# Side-chain swaps in a minibinder against a BadM/Rrf2 family regulator

The target was a BadM/Rrf2 family transcriptional regulator from Eubacteriales.

Target sequence: MKISTKGRYGLEAIVDLAIHSSEGRVSLKSIAERCGMSEAYILQIFLILRRAGIVESIRGAQGGYVLARDPSQITVGEILTVLEGPLAPVPCIAEKTKRSKSSCERYENCTARSFWEKIMNTLNDVANSITVEDLVKCYNSTVSQNTELEYYI

Starting binder sequence: GLAEAFEVLLSIFSLLSSVVRRLLRRRRRARRRRGGRNDDDDEEEDRRAARALNSLMGRMMRKFFDNLRRL

Predicted starting complex, target first:
């Protein structure tokens, strides 16, 4: 399985939104400019993400987008599933081509298929363990001026 | 098999690394347009990014192999 340009750009745009949303909603135009993408393309992606409940749009003169949930509650796995579909190592394993092998008709074949399903679930669990907040923290960890990290009360 | 699953895992990490590094490149370009430039600062950012991404990769690998042990 290969992750498409849509998945990459969608994830990048979501992380950009998270980084710049500390002061409220973020316009699609500003995301497009920072990410080097067309506004029309980002709109297509964000309509999908809005339907999935990952982002929310705000109408009116102060229009823009916000994350629908805290960045720690939005996972890479759900973004990729919405934009790319389910993560699978081989698309044809569930098809009849693999079922036609002689070993596929025995109980061993059922065990091998169960093992593959468990591996796919493991990959999904890993992808769902990584959040938008994790990526924002990677981005923020490079800022050398953040020496005032205890000023929170 | 297992090799294909591992390749998917590496593809996911490569994607995450690419996303973070592209966001950093855009921040650098913005700084340079404002007249601020320093090659030493860029190298330090790259080192910090690599450390943060390696830590994230470690979490992904541990999760992957811990789940495999339960198979």
């Amino acid at each position: 399985m290969k992750i498409s340009t849509k998945g990459r750009y969608g994830l990048e745009a979501i992380v950009d939104l998270a980084i710049h949303s500390s002061e409220g909603r973020v316009s699609l135009k500003s995301i497009a400019e920072r990410c080097g993408m067309s506004e029309a393309y980002i709109l297509q992606i964000f309509l999908i993400l809005r339907r999935a409940g990952i982002v929310e749009s705000i109408r009116g003169a102060q229009g823009g987008y916000v994350l629908a949930r805290d960045p720690s509650q939005i996972t890479v796995g759900e973004i990729l599933t919405v934009l790319e579909g389910p993560l699978a190592p081989v698309p044809c394993i569930a098809e009849k081509t693999k079922r036609s092998k002689s070993s596929c008709e025995r109980y061993e074949n059922c065990t091998a298929r169960s093992f593959w399903e468990k591996i796919m679930n493991t990959l999904n669990d890993v992808a769902n363990s990584i959040t938008v907040e994790d990526l924002v923290k990677c981005y923020n960890s490079t800022v050398s001026q953040n020496t005032e990290l205890e000023y929170y009360i | 098999g297992l090799a294909e699953a591992f390749e998917v895992l590496l593809s996911i990490f490569s994607l995450l690394s690419s996303v973070v590094r592209r966001l950093l490149r855009r921040r650098r370009r913005a700084r340079r347009r404002r007249g601020g430039r320093n090659d030493d600062d860029d190298e330090e950012e790259d080192r910090r990014a690599a450390r943060a991404l390696n830590s994230l990769m470690g979490r992904m690998m541990r999760k992957f192999f811990d789940n495999l042990r339960r198979l």

All structures and binding effects described here, however plausible, were computed rather than measured.

Round 1. Val8→Leu + Leu9→Ile were applied to the starting binder, the first template, where Val8 touched target Leu123 and Leu9 touched target Val126. The predicted effect on binding was a wash, and the template stayed. Both contacts survived, and Ile9 reached target Leu123 while binder Phe64 left it. This greasy patch apparently tolerated similar aliphatic shapes.

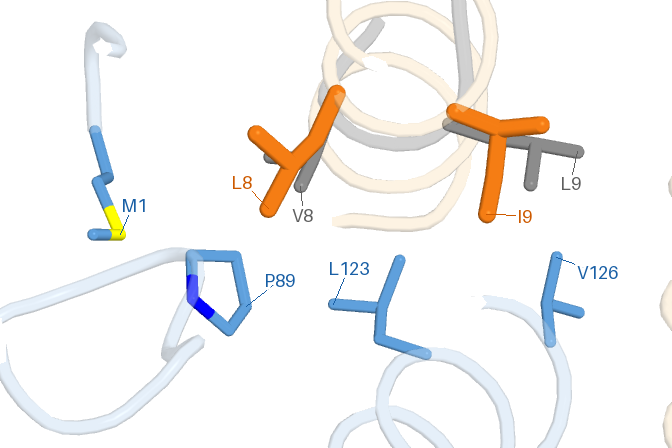
Val8→Leu + Leu9→Ile near target Leu123 and Val126, with old side chains gray, new ones orange and target residues blue. Only one of the repeated predictions is pictured each time, with dashes for its possible hydrogen bonds; the description keeps to bonds found in a majority of the models.

Round 2. Leu15→Val + Arg27→Leu altered a leucine lying against target Ile3, Arg8, Leu11 and Leu80, and an arginine that touched target Tyr139 and hydrogen-bonded to Thr142. Here the swaps lowered predicted binding and were dropped. Val15 retained only target Ile3 and Arg8, while Leu27 met only target Val143. The lost hydrogen bond or thinner packing may have been responsible.

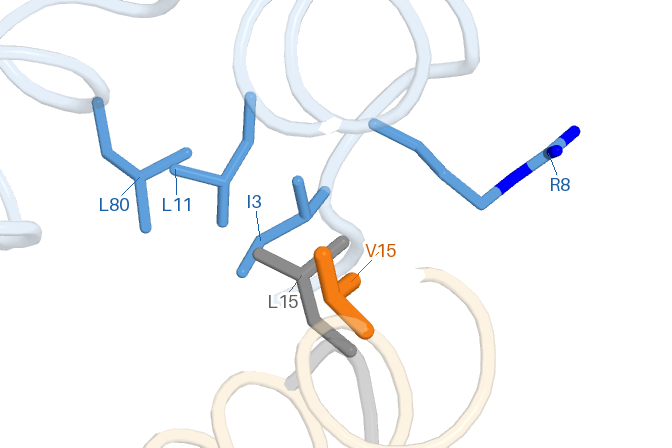
Leu15→Val beside target Ile3, Arg8, Leu11 and Leu80.

Round 3. Val8→Gly + Arg22→Trp + Phe64→Met replaced, respectively, a contact with target Leu123, a salt bridge to target Glu12 and a ring spanning target Thr122, Leu123 and Val126. In computed binding, the template held a large advantage. Gly8 hardly reached the target, Met64 kept only target Thr122, and Trp22 lay against target Glu12 and Cys35 without pairing charges. Both hydrophobic and electrostatic losses probably contributed.

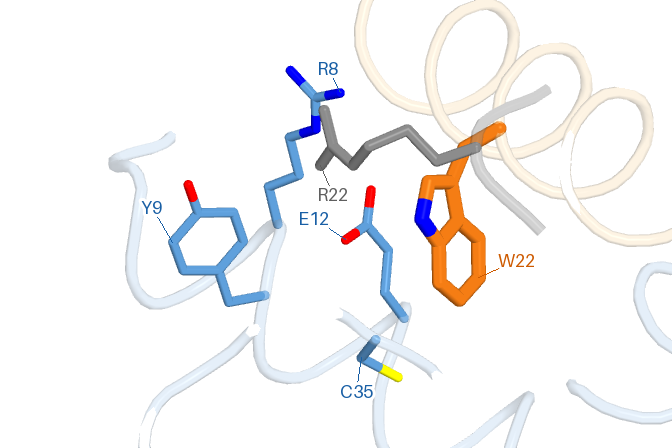
Arg22→Trp near target Arg8, Tyr9, Glu12 and Cys35.

Round 4. Leu16→Phe + Arg22→Phe + Arg27→Glu changed a leucine touching target Val76 and Leu135 and the arginines bonded to target Glu12 and Thr142. Swapping these in left a much weaker predicted binder. Phe16 added target Leu11 and Ile130, but Phe22 could form no salt bridge and Glu27 only grazed the surface. Extra packing seemingly could not replace the arginines' polar bonds.

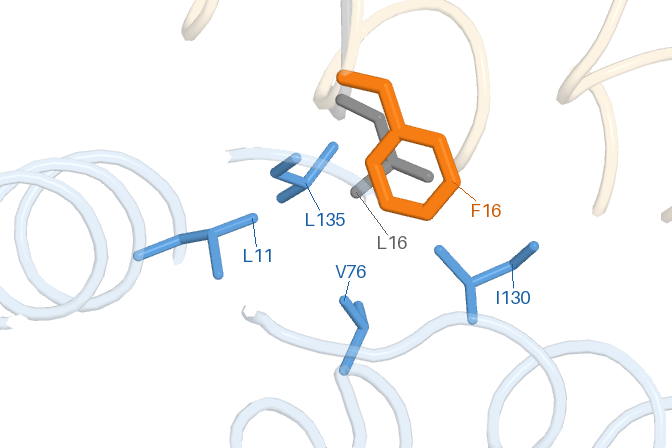
Leu16→Phe among target Leu11, Val76, Ile130 and Leu135.

Round 5. Ala49→Ile + Met60→Val involved an alanine that brushed target Thr142 and a methionine bridging target Val126 and Ile130. The pair appeared to leave modelled affinity lower. Ile49 gained target Tyr139 and Thr142, but Val60 and binder Leu9 both lost target Val126. Valine was probably too short for this patch, and both new residues were β-branched, which helices tend to disfavor.

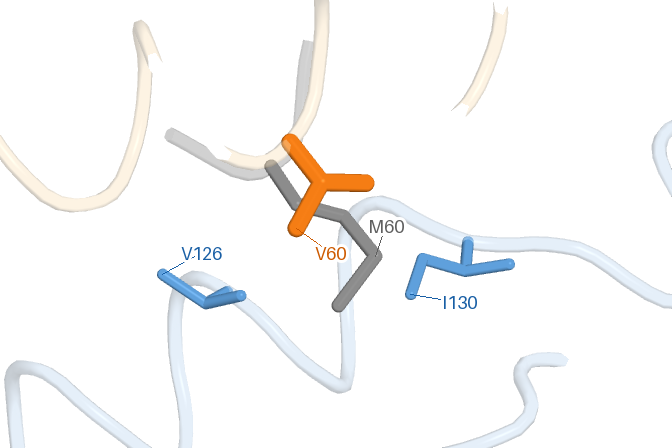
Met60→Val beside target Val126 and Ile130.

Round 6. Gly1→Arg + Glu45→Lys added positive charge where Gly1 skimmed target Trp116 and Glu45 rested on target Thr142. For this binder, the swaps were predicted to hinder binding severely. Arg1 only brushed target Phe115 and Trp116, and Lys45 grazed target Ser141. These small contact changes did not explain so large a drop.

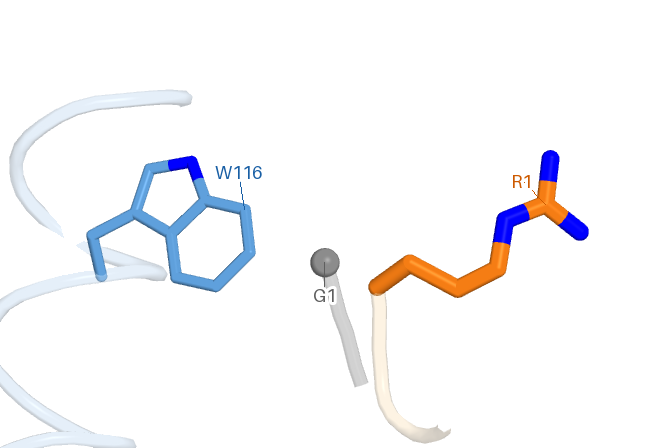
Gly1→Arg near target Trp116.

Round 7. Leu16→Ala + Val19→Thr altered the leucine on target Val76 and Leu135 and a valine on target Leu11 and Glu12. The predicted result was a wash, so the template was kept. Ala16 nearly lost contact, whereas Thr19 held the valine's partners and added target Val15. Either the leucine's bulk was dispensable or the threonine offset its loss.

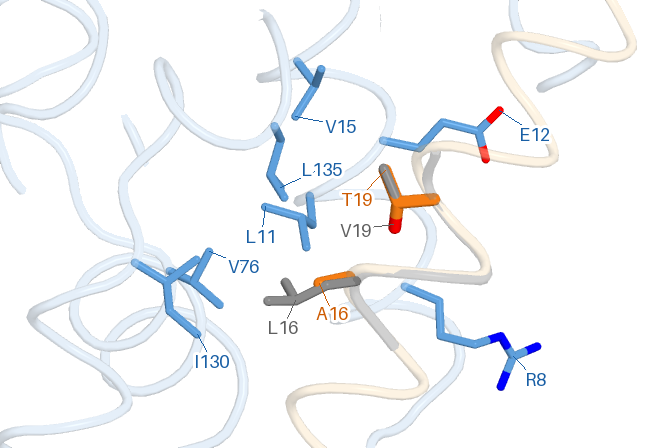
Leu16→Ala + Val19→Thr near target Leu11, Glu12, Val15, Val76 and Leu135.

Round 8. Leu24→Met + Ala30→Arg changed a leucine touching target Tyr139 and Thr142 and an alanine with no stable partner. Here the swaps raised predicted binding, and the variant became the template. Met24 kept only target Thr142, while Arg30 lay against target Arg34 despite their like charges. Extending the interface along the first helix may have helped, although neither swap was tested alone.

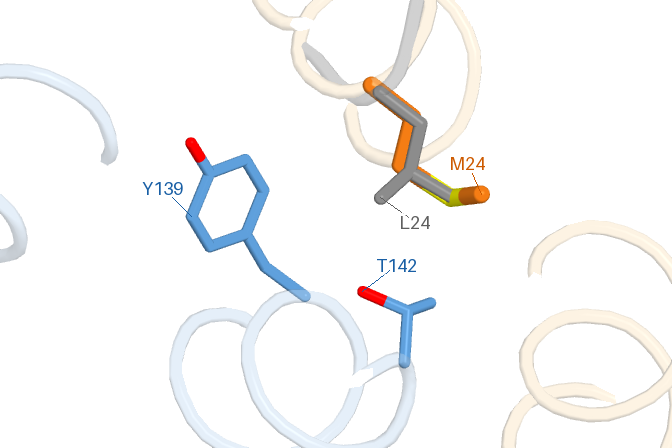
Leu24→Met beside target Tyr139 and Thr142.

Round 9. Glu44→Gln + Glu45→Asp + Leu71→Thr affected a faint contact with target Gln145 and firmer ones with target Thr142 and Lys118, respectively. The variant tied with the template in computed binding and was not adopted. Gln44 had no lasting partner, Asp45 grazed target Ser141, and Thr71 still met target Lys118. The lost edge contacts probably mattered little.

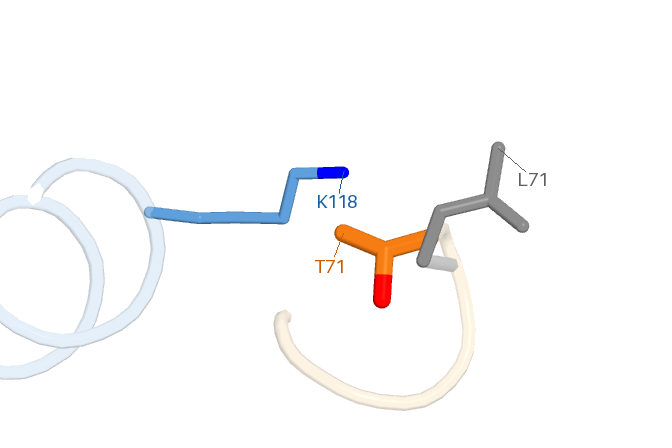
Leu71→Thr beside target Lys118.

Round 10. Ala5→Met + Leu53→Glu replaced an alanine on target Leu123 and a leucine just reaching target Cys138. Swapping them in gave a far weaker predicted binder. Met5 added target Ile119 and Glu53 remained marginal, while binder Leu23, Arg30 and Arg48 lost contacts. A charge at position 53 may have disturbed packing between the binder's helices, though this was not isolated.

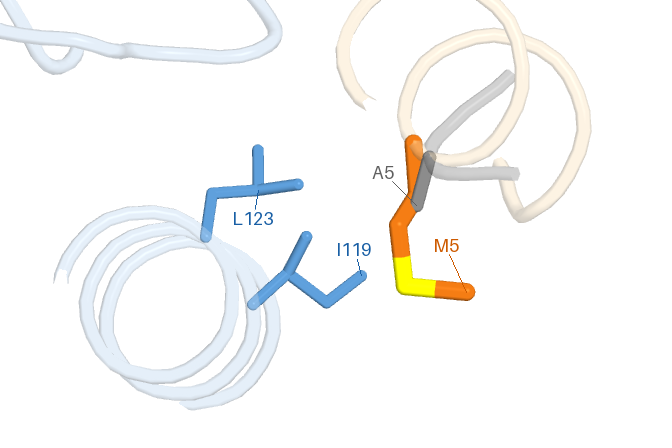
Ala5→Met beside target Ile119 and Leu123.

Round 11. Leu15→Val + Arg26→Leu revisited the leucine on target Ile3, Arg8, Leu11 and Leu80, along with an arginine touching target Arg34 and Cys35. For this binder, the pair was neutral in predicted binding and was not retained. Val15 again lost target Leu11 and Leu80. Leu26 gave up a hydrogen bond to the target Cys35 backbone, but binder Arg22 formed one, and binder Ile12 reached target Ile3. Neighbors may thus have compensated.

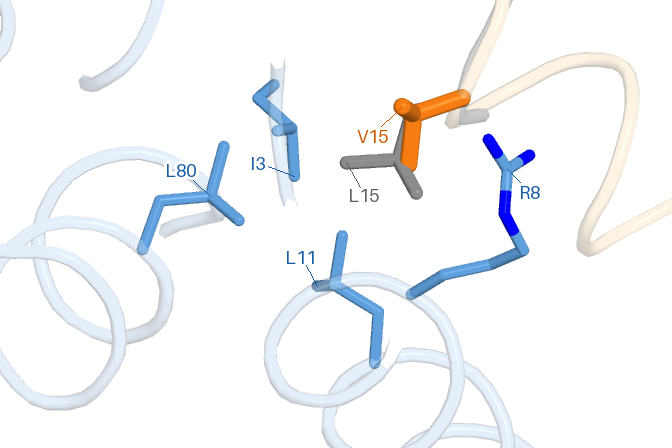
Leu15→Val among target Ile3, Arg8, Leu11 and Leu80.

Round 12. Gly1→Ser + Glu45→Ala + Arg48→Gln changed the residues by target Trp116 and Thr142, plus an arginine that ran along target Ser141, Thr142, Ser144 and Gln145 and hydrogen-bonded to the Val143 backbone. Modelled affinity appeared to end up lower. Ser1 settled on target Trp116 and Ala45 kept target Thr142, but Gln48 reached only target Ser141 and Thr142. Its shorter reach, or the missing charge at position 45, could account for the decline.

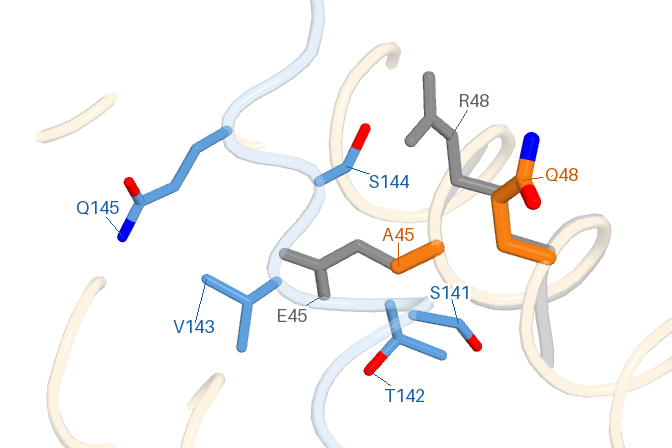
Glu45→Ala + Arg48→Gln along target Ser141 to Gln145.

Round 13. Leu23→Phe + Arg30→Asn + Ala52→Arg replaced a leucine on target Glu12, Val15 and Tyr139, the arginine on target Arg34 and an alanine on target Cys138. The prediction was a large impairment. Phe23 added target Asp16 and Ile19, Arg52 added target Ser141, and Asn30 lost contact. The larger side chains may have crowded a close fit.

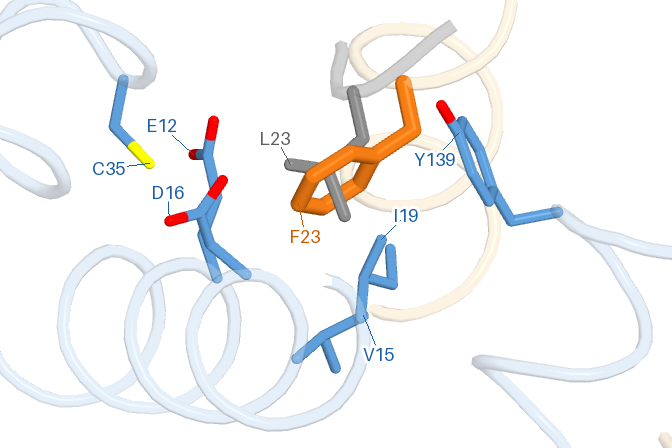
Leu23→Phe among target Glu12, Val15, Asp16, Ile19 and Tyr139.

Round 14. Leu2→Met + Leu15→His + Met60→Gln altered a leucine skimming target Trp116 and Ile119, the leucine reaching target Leu11 and Leu80, and the methionine on target Val126 and Ile130. Here the swaps reduced predicted binding. Met2 stayed peripheral, His15 traded both target leucines for a hydrogen bond to the target Ser4 backbone, and Gln60 kept the methionine's partners. Polar groups probably suited these hydrophobic sites poorly.

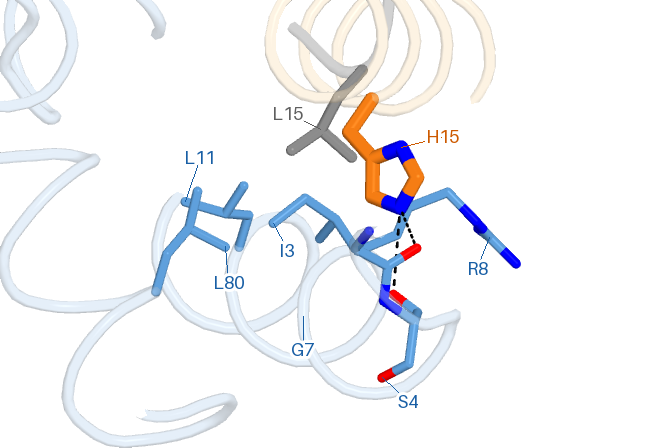
Leu15→His near target Ile3, Ser4, Arg8, Leu11 and Leu80.

Round 15. Val19→Thr + Lys63→Val + Leu71→Met changed a valine on target Leu11, Glu12 and Val15, a lysine on target Asp125, Val126 and Ser129, and a leucine on target Lys118. In computed binding the advantage went to the variant, which became the template. Thr19 shed target Val15 and Val63 shed target Ser129, but Met71 added target Phe115 and Ile119, and binder Arg26 regained a salt bridge to target Glu12. These gains plausibly helped, though no single swap could be credited.

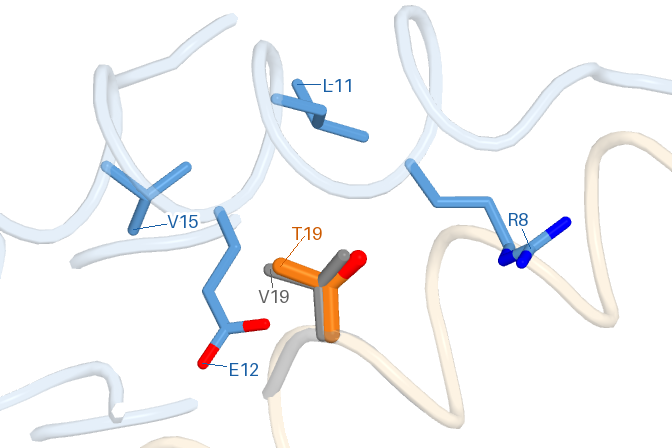
Val19→Thr beside target Arg8, Leu11, Glu12 and Val15.

Round 16. Leu15→Phe + Ala49→Tyr + Arg59→Leu replaced the leucine by target Leu11 and Leu80, an unengaged alanine, and an arginine bonded to target Asp134 and the Ser129 backbone. Swapping them in left a weaker predicted binder. Phe15 added target Gly7 and Tyr49 met target Thr142, but Leu59 touched only target Ile130. Losing the salt bridge and hydrogen bond likely outweighed the new packing.

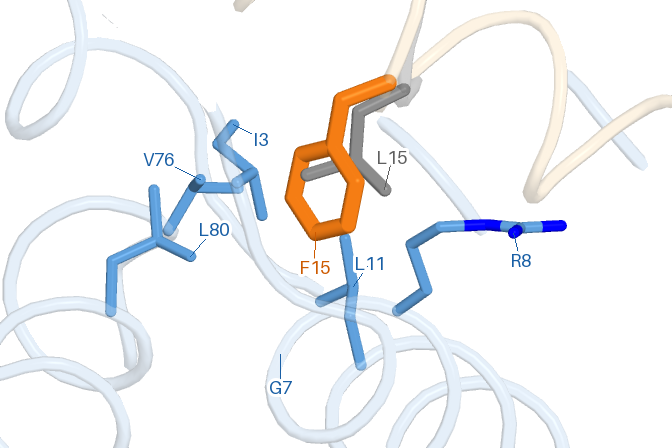
Leu15→Phe among target Ile3, Gly7, Arg8, Leu11 and Leu80.

Round 17. Ala49→Val + Asn67→Arg changed the same alanine and an asparagine that touched target Thr122 and hydrogen-bonded to Asp125. The pair seemed to leave modelled affinity where it was, and the template stayed. Val49 scarcely reached the target, while Arg67 formed a salt bridge to target Asp125. One polar link apparently substituted for the other.

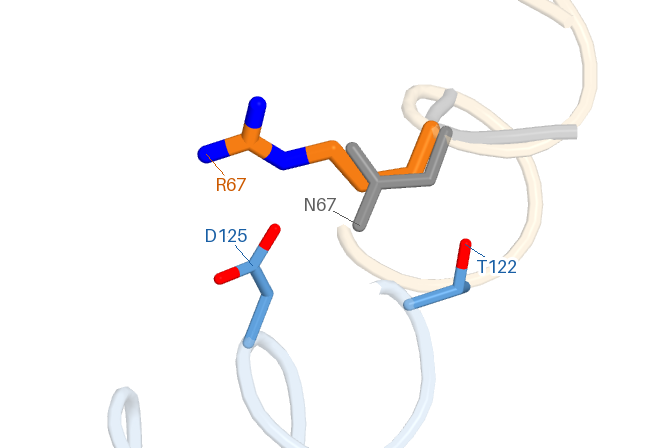
Asn67→Arg beside target Thr122 and Asp125.

The best design was the round 15 template, which carried Val19→Thr + Leu24→Met + Ala30→Arg + Lys63→Val + Leu71→Met. It was predicted to bind better than the starting binder, and its interface was modelled with confidence.

Final binder sequence: GLAEAFEVLLSIFSLLSSTVRRLMRRRRRRRRRRGGRNDDDDEEEDRRAARALNSLMGRMMRVFFDNLRRM

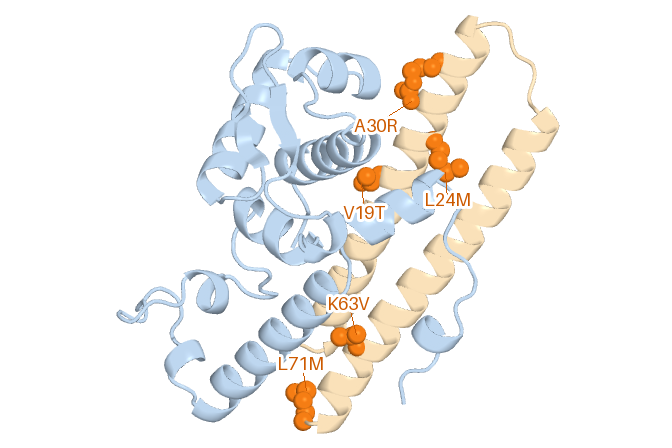
The final complex, with the target pale blue, the binder pale orange and side chains differing from the start as orange spheres.

Overall, the predictions favored a hydrophobic face on both binder helices: aliphatic residues at 8 and 9, with Met60 and Phe64, over target Leu123, Val126 and Ile130, and Leu15 against target Leu11 and Leu80. Around this face they favored arginines, with Arg22 paired to target Glu12, Arg59 paired to target Asp134, and Arg27 and Arg48 reaching target Tyr139 and Ser141. Gains accompanied long side chains at the ends of the interface, Arg30 and Met71, while positions 16, 19, 26 and 67 tolerated some change. Disfavored variants contained aromatics at 22, added bulk at 23 and 52, a short or polar residue at 60, histidine at 15, glutamate at 53 or no acid at 45. Because swaps always came in groups, each of these preferences remained an inference.